Biochemist: How does a small helical binder grip strands and loops where greasy side chains lie among polar groups that water already satisfies? That is the problem on this FeS cluster biogenesis domain-containing protein from Bacillaceae.

The target is: MEIHFTEQAKNEMLKHFESSTSYMCFYYELGGCCTPLDGVIRLKTMSSIPDSHLKISTNGIPVYTDSANLRFLEENLTIDHQPNGFVVKSKNQIYGYSLRLEKE

The starting binder is: GSFRERMIRSMRRFVREDLAARGVPEDKRQDLLFMLDDVEDSEFSDKGVMRSISNVMPELPGFREFMRNFLQ

Predicted starting complex, target first:
């Protein structure tokens, strides 16, 4: 899996990192239903890298994940930022819209 | 019109009317309308449009019933 941050997304994330020591984490959480189509993208900032997290390949901003359920996502994702929040998408679909960075 | 056009048109009505009647806040409804504009302007396939909607809206009240009725 590779994540590409647009310049807008990169600039927004850097505001969060400059104000505190933080790590960017990316998750795909299933909603408790039996299908992978019920998953939700979560973007979190954490004060330390959680146990058993691995680094995702990106265009510069380090991103970590527990790798849970990532096999259901496309291999190349884009994270963008608009005035109403973050967007996670591929060339084929939108995975998340108007997302916030959740602080842990 | 096409399936894509009918899906997006029906989804806008659901967001504007059904979600409003169910008490979903205006700012959340506006964000969903912006997403539908982006999907309408995209080069996604019909399947990509449907998956985009399903990815963003799965926890909305009445969404599963809406999708079942639309696909009939």
């Amino acid at each position: 899996m590779e994540i590409h941050f647009t310049e807008q997304a990169k600039n927004e994330m850097l505001k969060h990192f400059e104000s505190s020591t933080s790590y960017m984490c990316f998750y795909y959480e299933l909603g408790g239903c039996c299908t992978p189509l019920d998953g939700v993208i979560r973007l979190k900032t954490m004060s330390s890298i959680p146990d058993s997290h691995l680094k995702i390949s990106t265009n510069g901003i380090p991103v970590y994940t527990d790798s849970a359920n990532l096999r259901f996502l496309e291999e190349n994702l884009t994270i963008d930022h608009q005035p109403n929040g973050f967007v996670v998408k591929s060339k084929n679909q939108i995975y998340g819209y108007s997302l916030r960075l959740e602080k842990e | 019109g096409s399936f894509r056009e009918r899906m997006i048109r029906s989804m806008r009505r659901f967001v504007r009317e059904d979600l409003a009647a169910r008490g979903v806040p205006e700012d959340k409804r506006q964000d969903l309308l912006f997403m539908l504009d982006d999907v309408e302007d995209s080069e996604f396939s019909d399947k990509g449009v449907m998956r985009s909607i399903s990815n963003v809206m799965p926890e909305l009240p009445g969404f599963r019933e809406f999708m079942r009725n639309f696909l009939q």

Structural biologist: It has to cover nonpolar surface while offering partners to any polar groups it buries. All structures and binding changes here are computed predictions, not measurements.

Biochemist: What happens to the binder with glutamine in place of both Asp27 and Glu59?

Structural biologist: Predicted affinity rises, and this mutant becomes the running best. Neither position 27 in helix 2 nor position 59 in a loop touches the target steadily, before or after, so contacts don't explain the gain. Both swaps remove a negative charge, but neither can be credited alone.

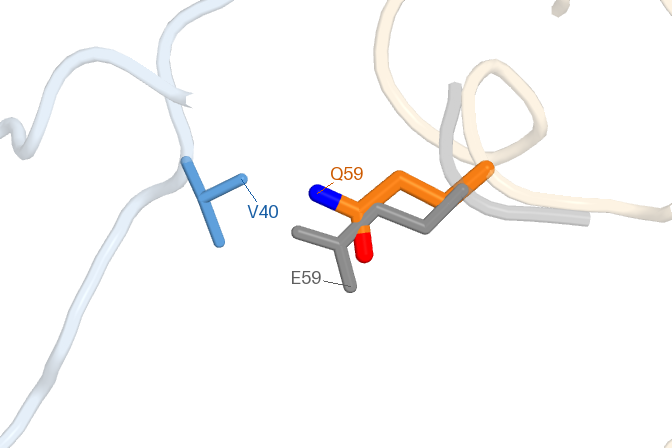
Glutamine (orange) in place of Glu59 (gray), with the target's Val40 (blue). The close-ups each come from a single predicted structure, whose polar contacts are dashed; only those that persist from model to model count as bonds in the text.

Biochemist: Building on that, what about asparagine in place of Phe34?

Structural biologist: Computed binding is about level, so phenylalanine stays. Either side chain rests against the target's Tyr97 from helix 2, which suggests that this contact doesn't require an aromatic ring.

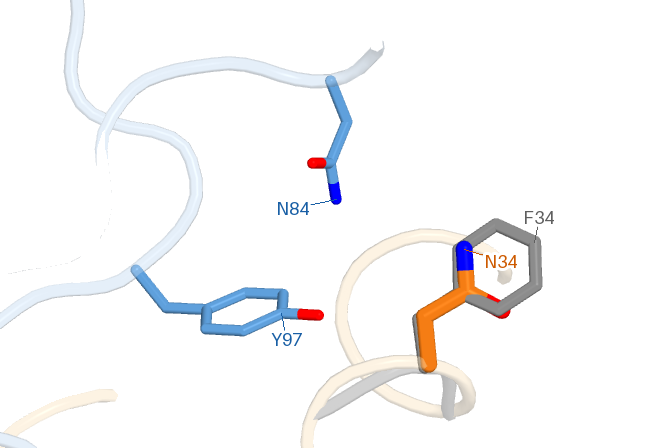
Asparagine in place of Phe34, with target residues Asn84 and Tyr97.

Biochemist: And next door, isoleucine in place of Met35?

Structural biologist: Predicted affinity falls sharply. Methionine lies against the target's Ile94 and Tyr97, whereas isoleucine reaches only Tyr97. Along helix 2, the binder's Asp31 also leaves target Ser98, its Phe34 leaves Tyr97, and its Asp38 loses a hydrogen bond to target Gln82. A shorter side chain that branches near the backbone may seat the whole helix poorly.

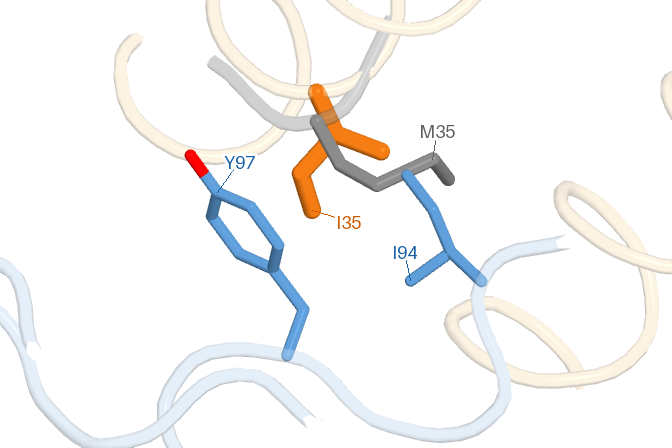
Isoleucine in place of Met35, with target residues Ile94 and Tyr97.

Biochemist: How does leucine fare in place of Arg51?

Structural biologist: Predicted affinity hardly moves, and the running best stands. Both residues lean on the target's Gln93 from helix 3, so arginine's positive charge seems to add little there.

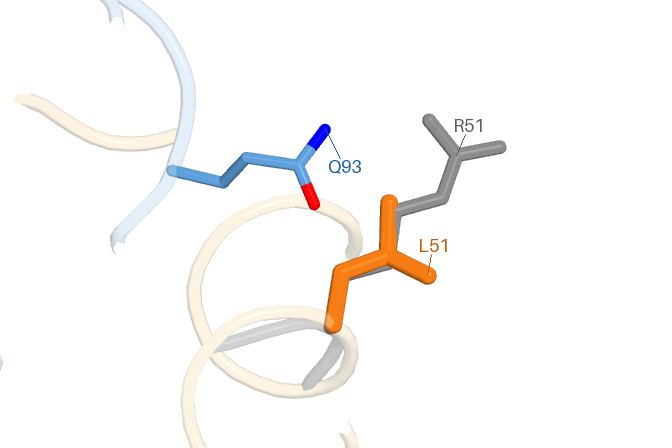
Leucine in place of Arg51, with the target's Gln93.

Biochemist: What does asparagine do in place of Gly48?

Structural biologist: Computed binding goes down a long way. This helix 3 glycine only grazes the target's Asn92 and Gln93. Asparagine presses on Asn92, while the binder's Asp31 and Phe34 lose touch with target Ser98 and Tyr97, respectively. Glycine probably allows a close approach, and the added side chain may wedge the surfaces apart.

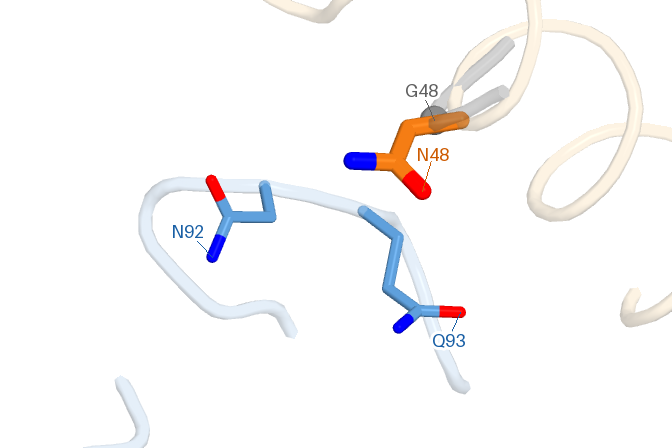
Asparagine in place of Gly48, with target residues Asn92 and Gln93.

Biochemist: What about a charge reversal, arginine in place of Asp31?

Structural biologist: Predicted affinity is lower. From helix 2, aspartate hydrogen-bonds to the target's Asn84 and sits against both it and Ser98. Arginine still touches Asn84 but gives up the bond and the Ser98 contact. A short hydrogen-bond acceptor may suit this polar spot better than a long donor.

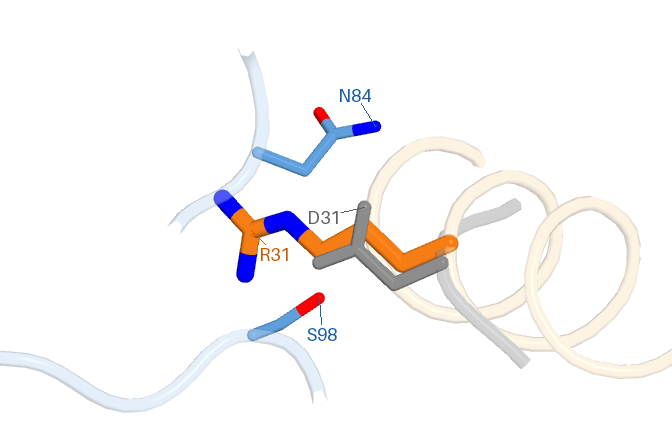
Arginine in place of Asp31, with target residues Asn84 and Ser98.

Biochemist: And alanine in place of Ser52?

Structural biologist: Predicted affinity falls steeply. Serine, in helix 3, nestles against the target's Ile94 and hydrogen-bonds to its backbone. The mutant has no reliably predicted bound arrangement, so its contacts are unknown. Alanine lacks only the hydroxyl, though, which points to that bond as an anchor.

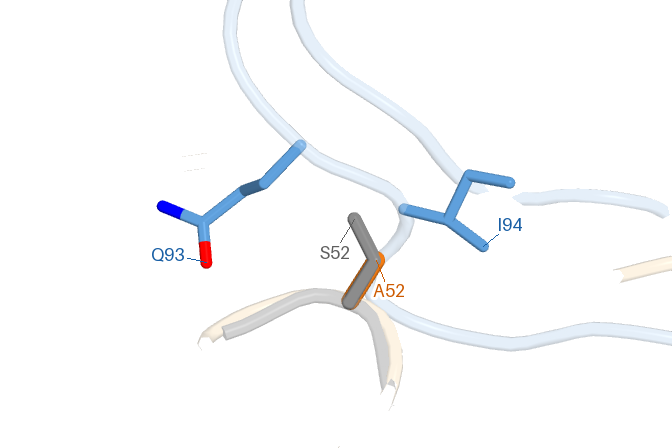
Alanine in place of Ser52, overlaid on the earlier design's pose, with target residues Gln93 and Ile94.

Biochemist: Suppose there is leucine in place of both Asp31 and Ser52?

Structural biologist: Computed binding goes far down, and the binder can't be placed with confidence. Leucine's side chain can supply neither aspartate's hydrogen bond to target Asn84 nor serine's to the backbone of target Ile94. Its bulk may also interfere, but the blame can't be divided between the swaps.

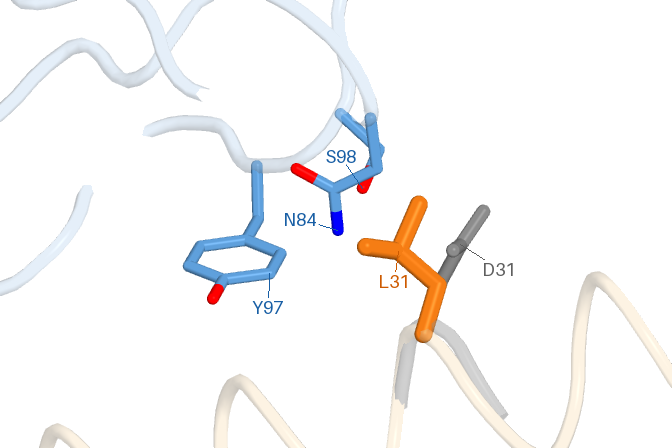
Leucine in place of Asp31, overlaid on the earlier design's pose, with target residues Asn84, Tyr97 and Ser98.

Biochemist: What comes of leucine in place of Phe44?

Structural biologist: This mutant's predicted affinity is lower. From its loop, phenylalanine spreads across the target's Lys91, Asn92, Gln93 and Ile94, while leucine covers only Asn92 and Gln93. The binder's Phe34 also slips off target Tyr97, and its Met35 off Ile94. The broad ring apparently helps position its neighbors.

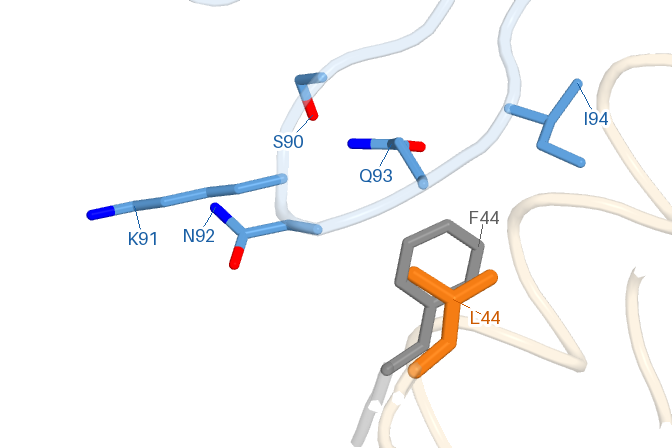
Leucine in place of Phe44, with the target stretch from Ser90 to Ile94.

Biochemist: And phenylalanine in place of Met35?

Structural biologist: Computed binding goes up, and the swap joins the running best. Phenylalanine meets the same target residues as methionine, Ile94 and Tyr97. Its flat, less flexible side chain plausibly fills that nonpolar patch more fully, with the reach that isoleucine lacks.

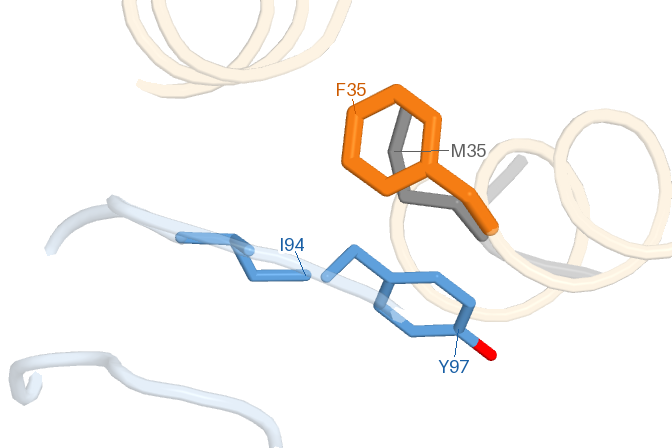
Phenylalanine in place of Met35, with target residues Ile94 and Tyr97.

Biochemist: Then aspartate in place of that Phe35?

Structural biologist: Predicted affinity is much lower, and no trustworthy bound structure emerges. The likely cost is losing the ring that covers target Ile94 and Tyr97 while bringing a water-loving charge to a greasy surface. Phenylalanine stays.

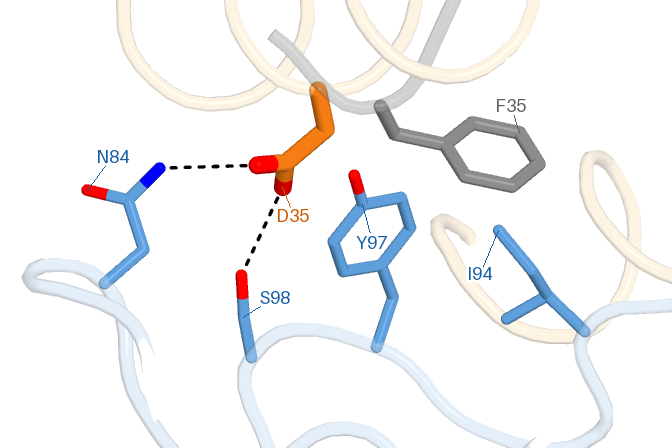
Aspartate in place of Phe35, with target residues Asn84, Ile94, Tyr97 and Ser98.

Biochemist: How about asparagine in place of Pro58?

Structural biologist: Predicted affinity is higher, making this the running best. Proline, in helix 3, touches the target's Cys33, whereas asparagine merely brushes its Leu37, Asp38 and Gly39. The firmer additions lie elsewhere: binder Gln59 settles on target Val40, and binder Arg64, in helix 4, forms a salt bridge with target Asp38. Removing proline's backbone constraint may let those residues move into reach.

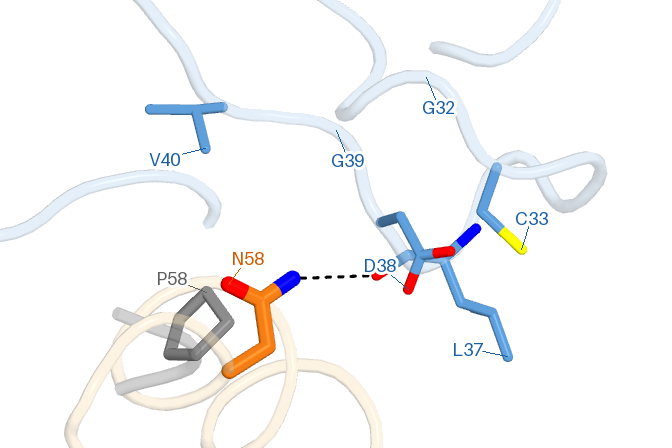
Asparagine in place of Pro58, with target residues including Cys33, Leu37, Asp38, Gly39 and Val40.

Biochemist: What about proline in place of the binder's own Asp38, together with aspartate in place of Phe44?

Structural biologist: Computed binding goes down heavily, leaving the binder's placement uncertain. In the running best, its Asp38 touches and hydrogen-bonds to target Tyr97, and its Phe44 covers target Lys91 through Ile94. Proline could distort helix 2, and aspartate trades a ring for a charge. Either or both could be responsible.

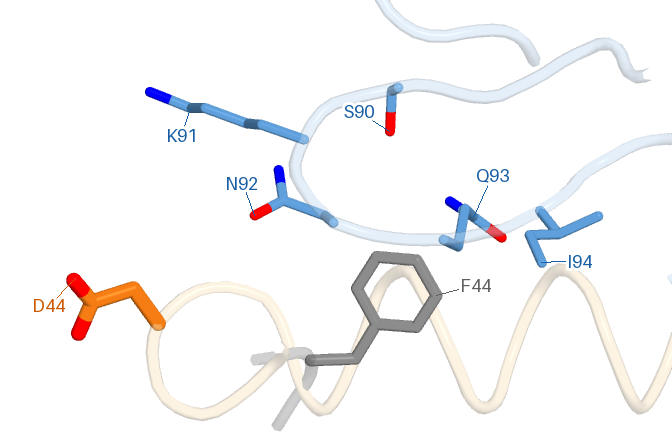
Aspartate in place of Phe44, overlaid on the earlier design's pose, with target residues Ser90 to Ile94.

Biochemist: And methionine in place of Phe34?

Structural biologist: Predicted affinity is essentially unchanged, so the swap isn't kept. Methionine retains the contact with target Tyr97 and adds one with Asn84, to no evident benefit. Together with the asparagine mutant, this suggests a tolerant position.

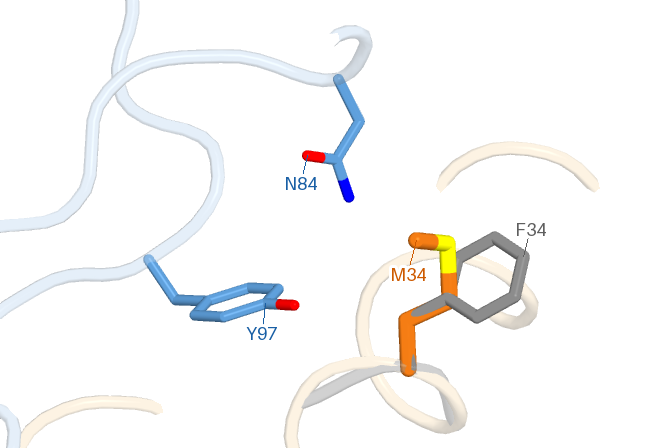
Methionine in place of Phe34, with target residues Asn84 and Tyr97.

Biochemist: What if the binder has glutamate in place of Asp38 and methionine in place of Arg51?

Structural biologist: Computed binding holds about steady, and neither swap is carried forward. Glutamate leaves the target's Tyr97, instead hydrogen-bonding to its Gln82, forming a salt bridge with Lys89 and touching Ile94. Methionine rests on target Gln93 as arginine does. The gains may simply offset the losses, though the pairing hides each swap's effect.

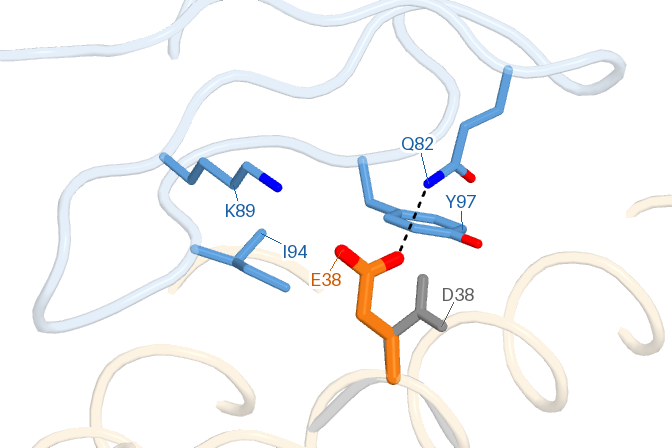
Glutamate in place of binder Asp38, with target residues Gln82, Lys89, Ile94 and Tyr97.

Biochemist: How about valine in place of Phe44, with leucine in place of Ser52?

Structural biologist: Predicted affinity falls a great deal, with no dependable picture of the complex. Valine is probably too small to span target Lys91 through Ile94 as the ring does, and leucine lacks the hydroxyl that bonds to Ile94's backbone. That fits the earlier single swaps at these positions, without showing which matters more.

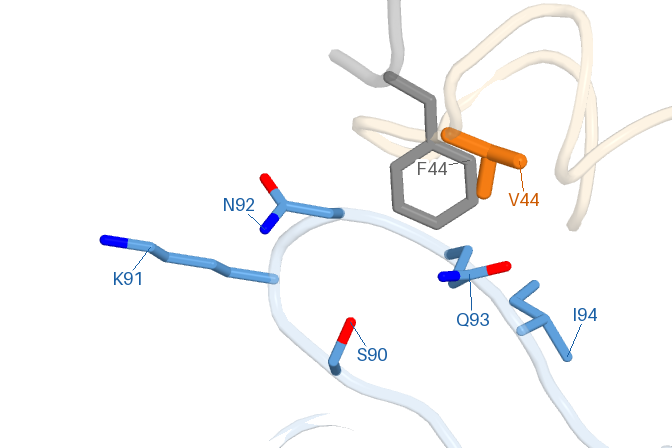
Valine in place of Phe44, overlaid on the earlier design's pose, with target residues Ser90 to Ile94.

Biochemist: And tyrosine in place of Asn55, with leucine in place of Asn58?

Structural biologist: Computed binding is much the same, so the running best stands. Asn55, in helix 3, hydrogen-bonds to the target's Gln93 and Ile94 backbone and lies against its Tyr95. Tyrosine gives up those bonds but contacts target Tyr28, Leu37, Gln93 and Tyr95. Leucine sits against target Asp38, which Asn58 only skims. Wider packing may compensate for the lost hydrogen bonds.

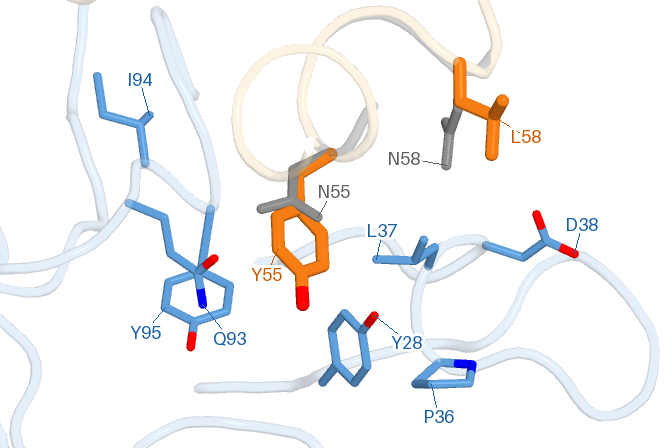
Tyrosine in place of Asn55 and leucine in place of Asn58, with target residues including Tyr28, Leu37, Asp38, Gln93 and Tyr95.

Biochemist: Which design comes out best overall?

Structural biologist: The one with glutamine in place of Asp27 and Glu59, phenylalanine in place of Met35, and asparagine in place of Pro58. Its predicted affinity is far higher than the starting binder's, and its interface is modelled with confidence.

Its sequence is: GSFRERMIRSMRRFVREDLAARGVPEQKRQDLLFFLDDVEDSEFSDKGVMRSISNVMNQLPGFREFMRNFLQ

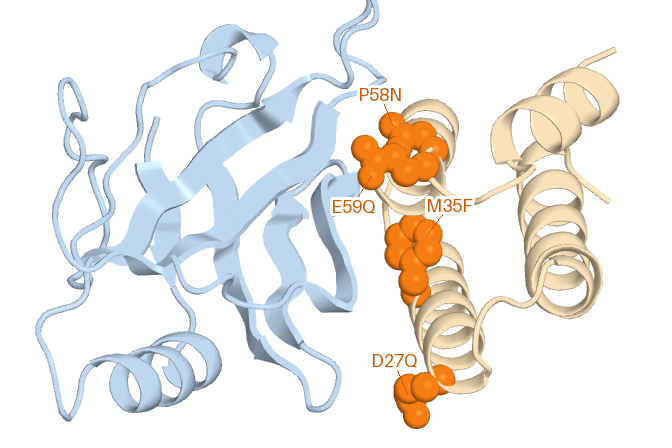
The whole final complex, with the target pale blue, the binder pale orange and the side chains that differ from the start as orange spheres.

Biochemist: So what does this target want from a binder?

Structural biologist: The predictions favor aromatic packing around a close polar contact. On the binder, that means phenylalanine at 35 over target Ile94 and Tyr97, phenylalanine at 44 across target Lys91 through Ile94, serine at 52 bonding to Ile94's backbone, and glycine at 48, apparently for clearance. Aspartate is preferred to arginine at 31. Asparagine is preferred to proline at 58, perhaps because Gln59 and Arg64 can then reach the target's Val40 and Asp38. The glutamines at 27 and 59 are favored as a pair.

Binder positions 34 and 51 look tolerant, while 38 and 55 accept other contacts, at least in the paired swaps that bring glutamate and tyrosine there. The predictions argue against isoleucine or a negative charge at 35, a smaller side chain at 44, added bulk at 48, and losing the hydroxyl at 52.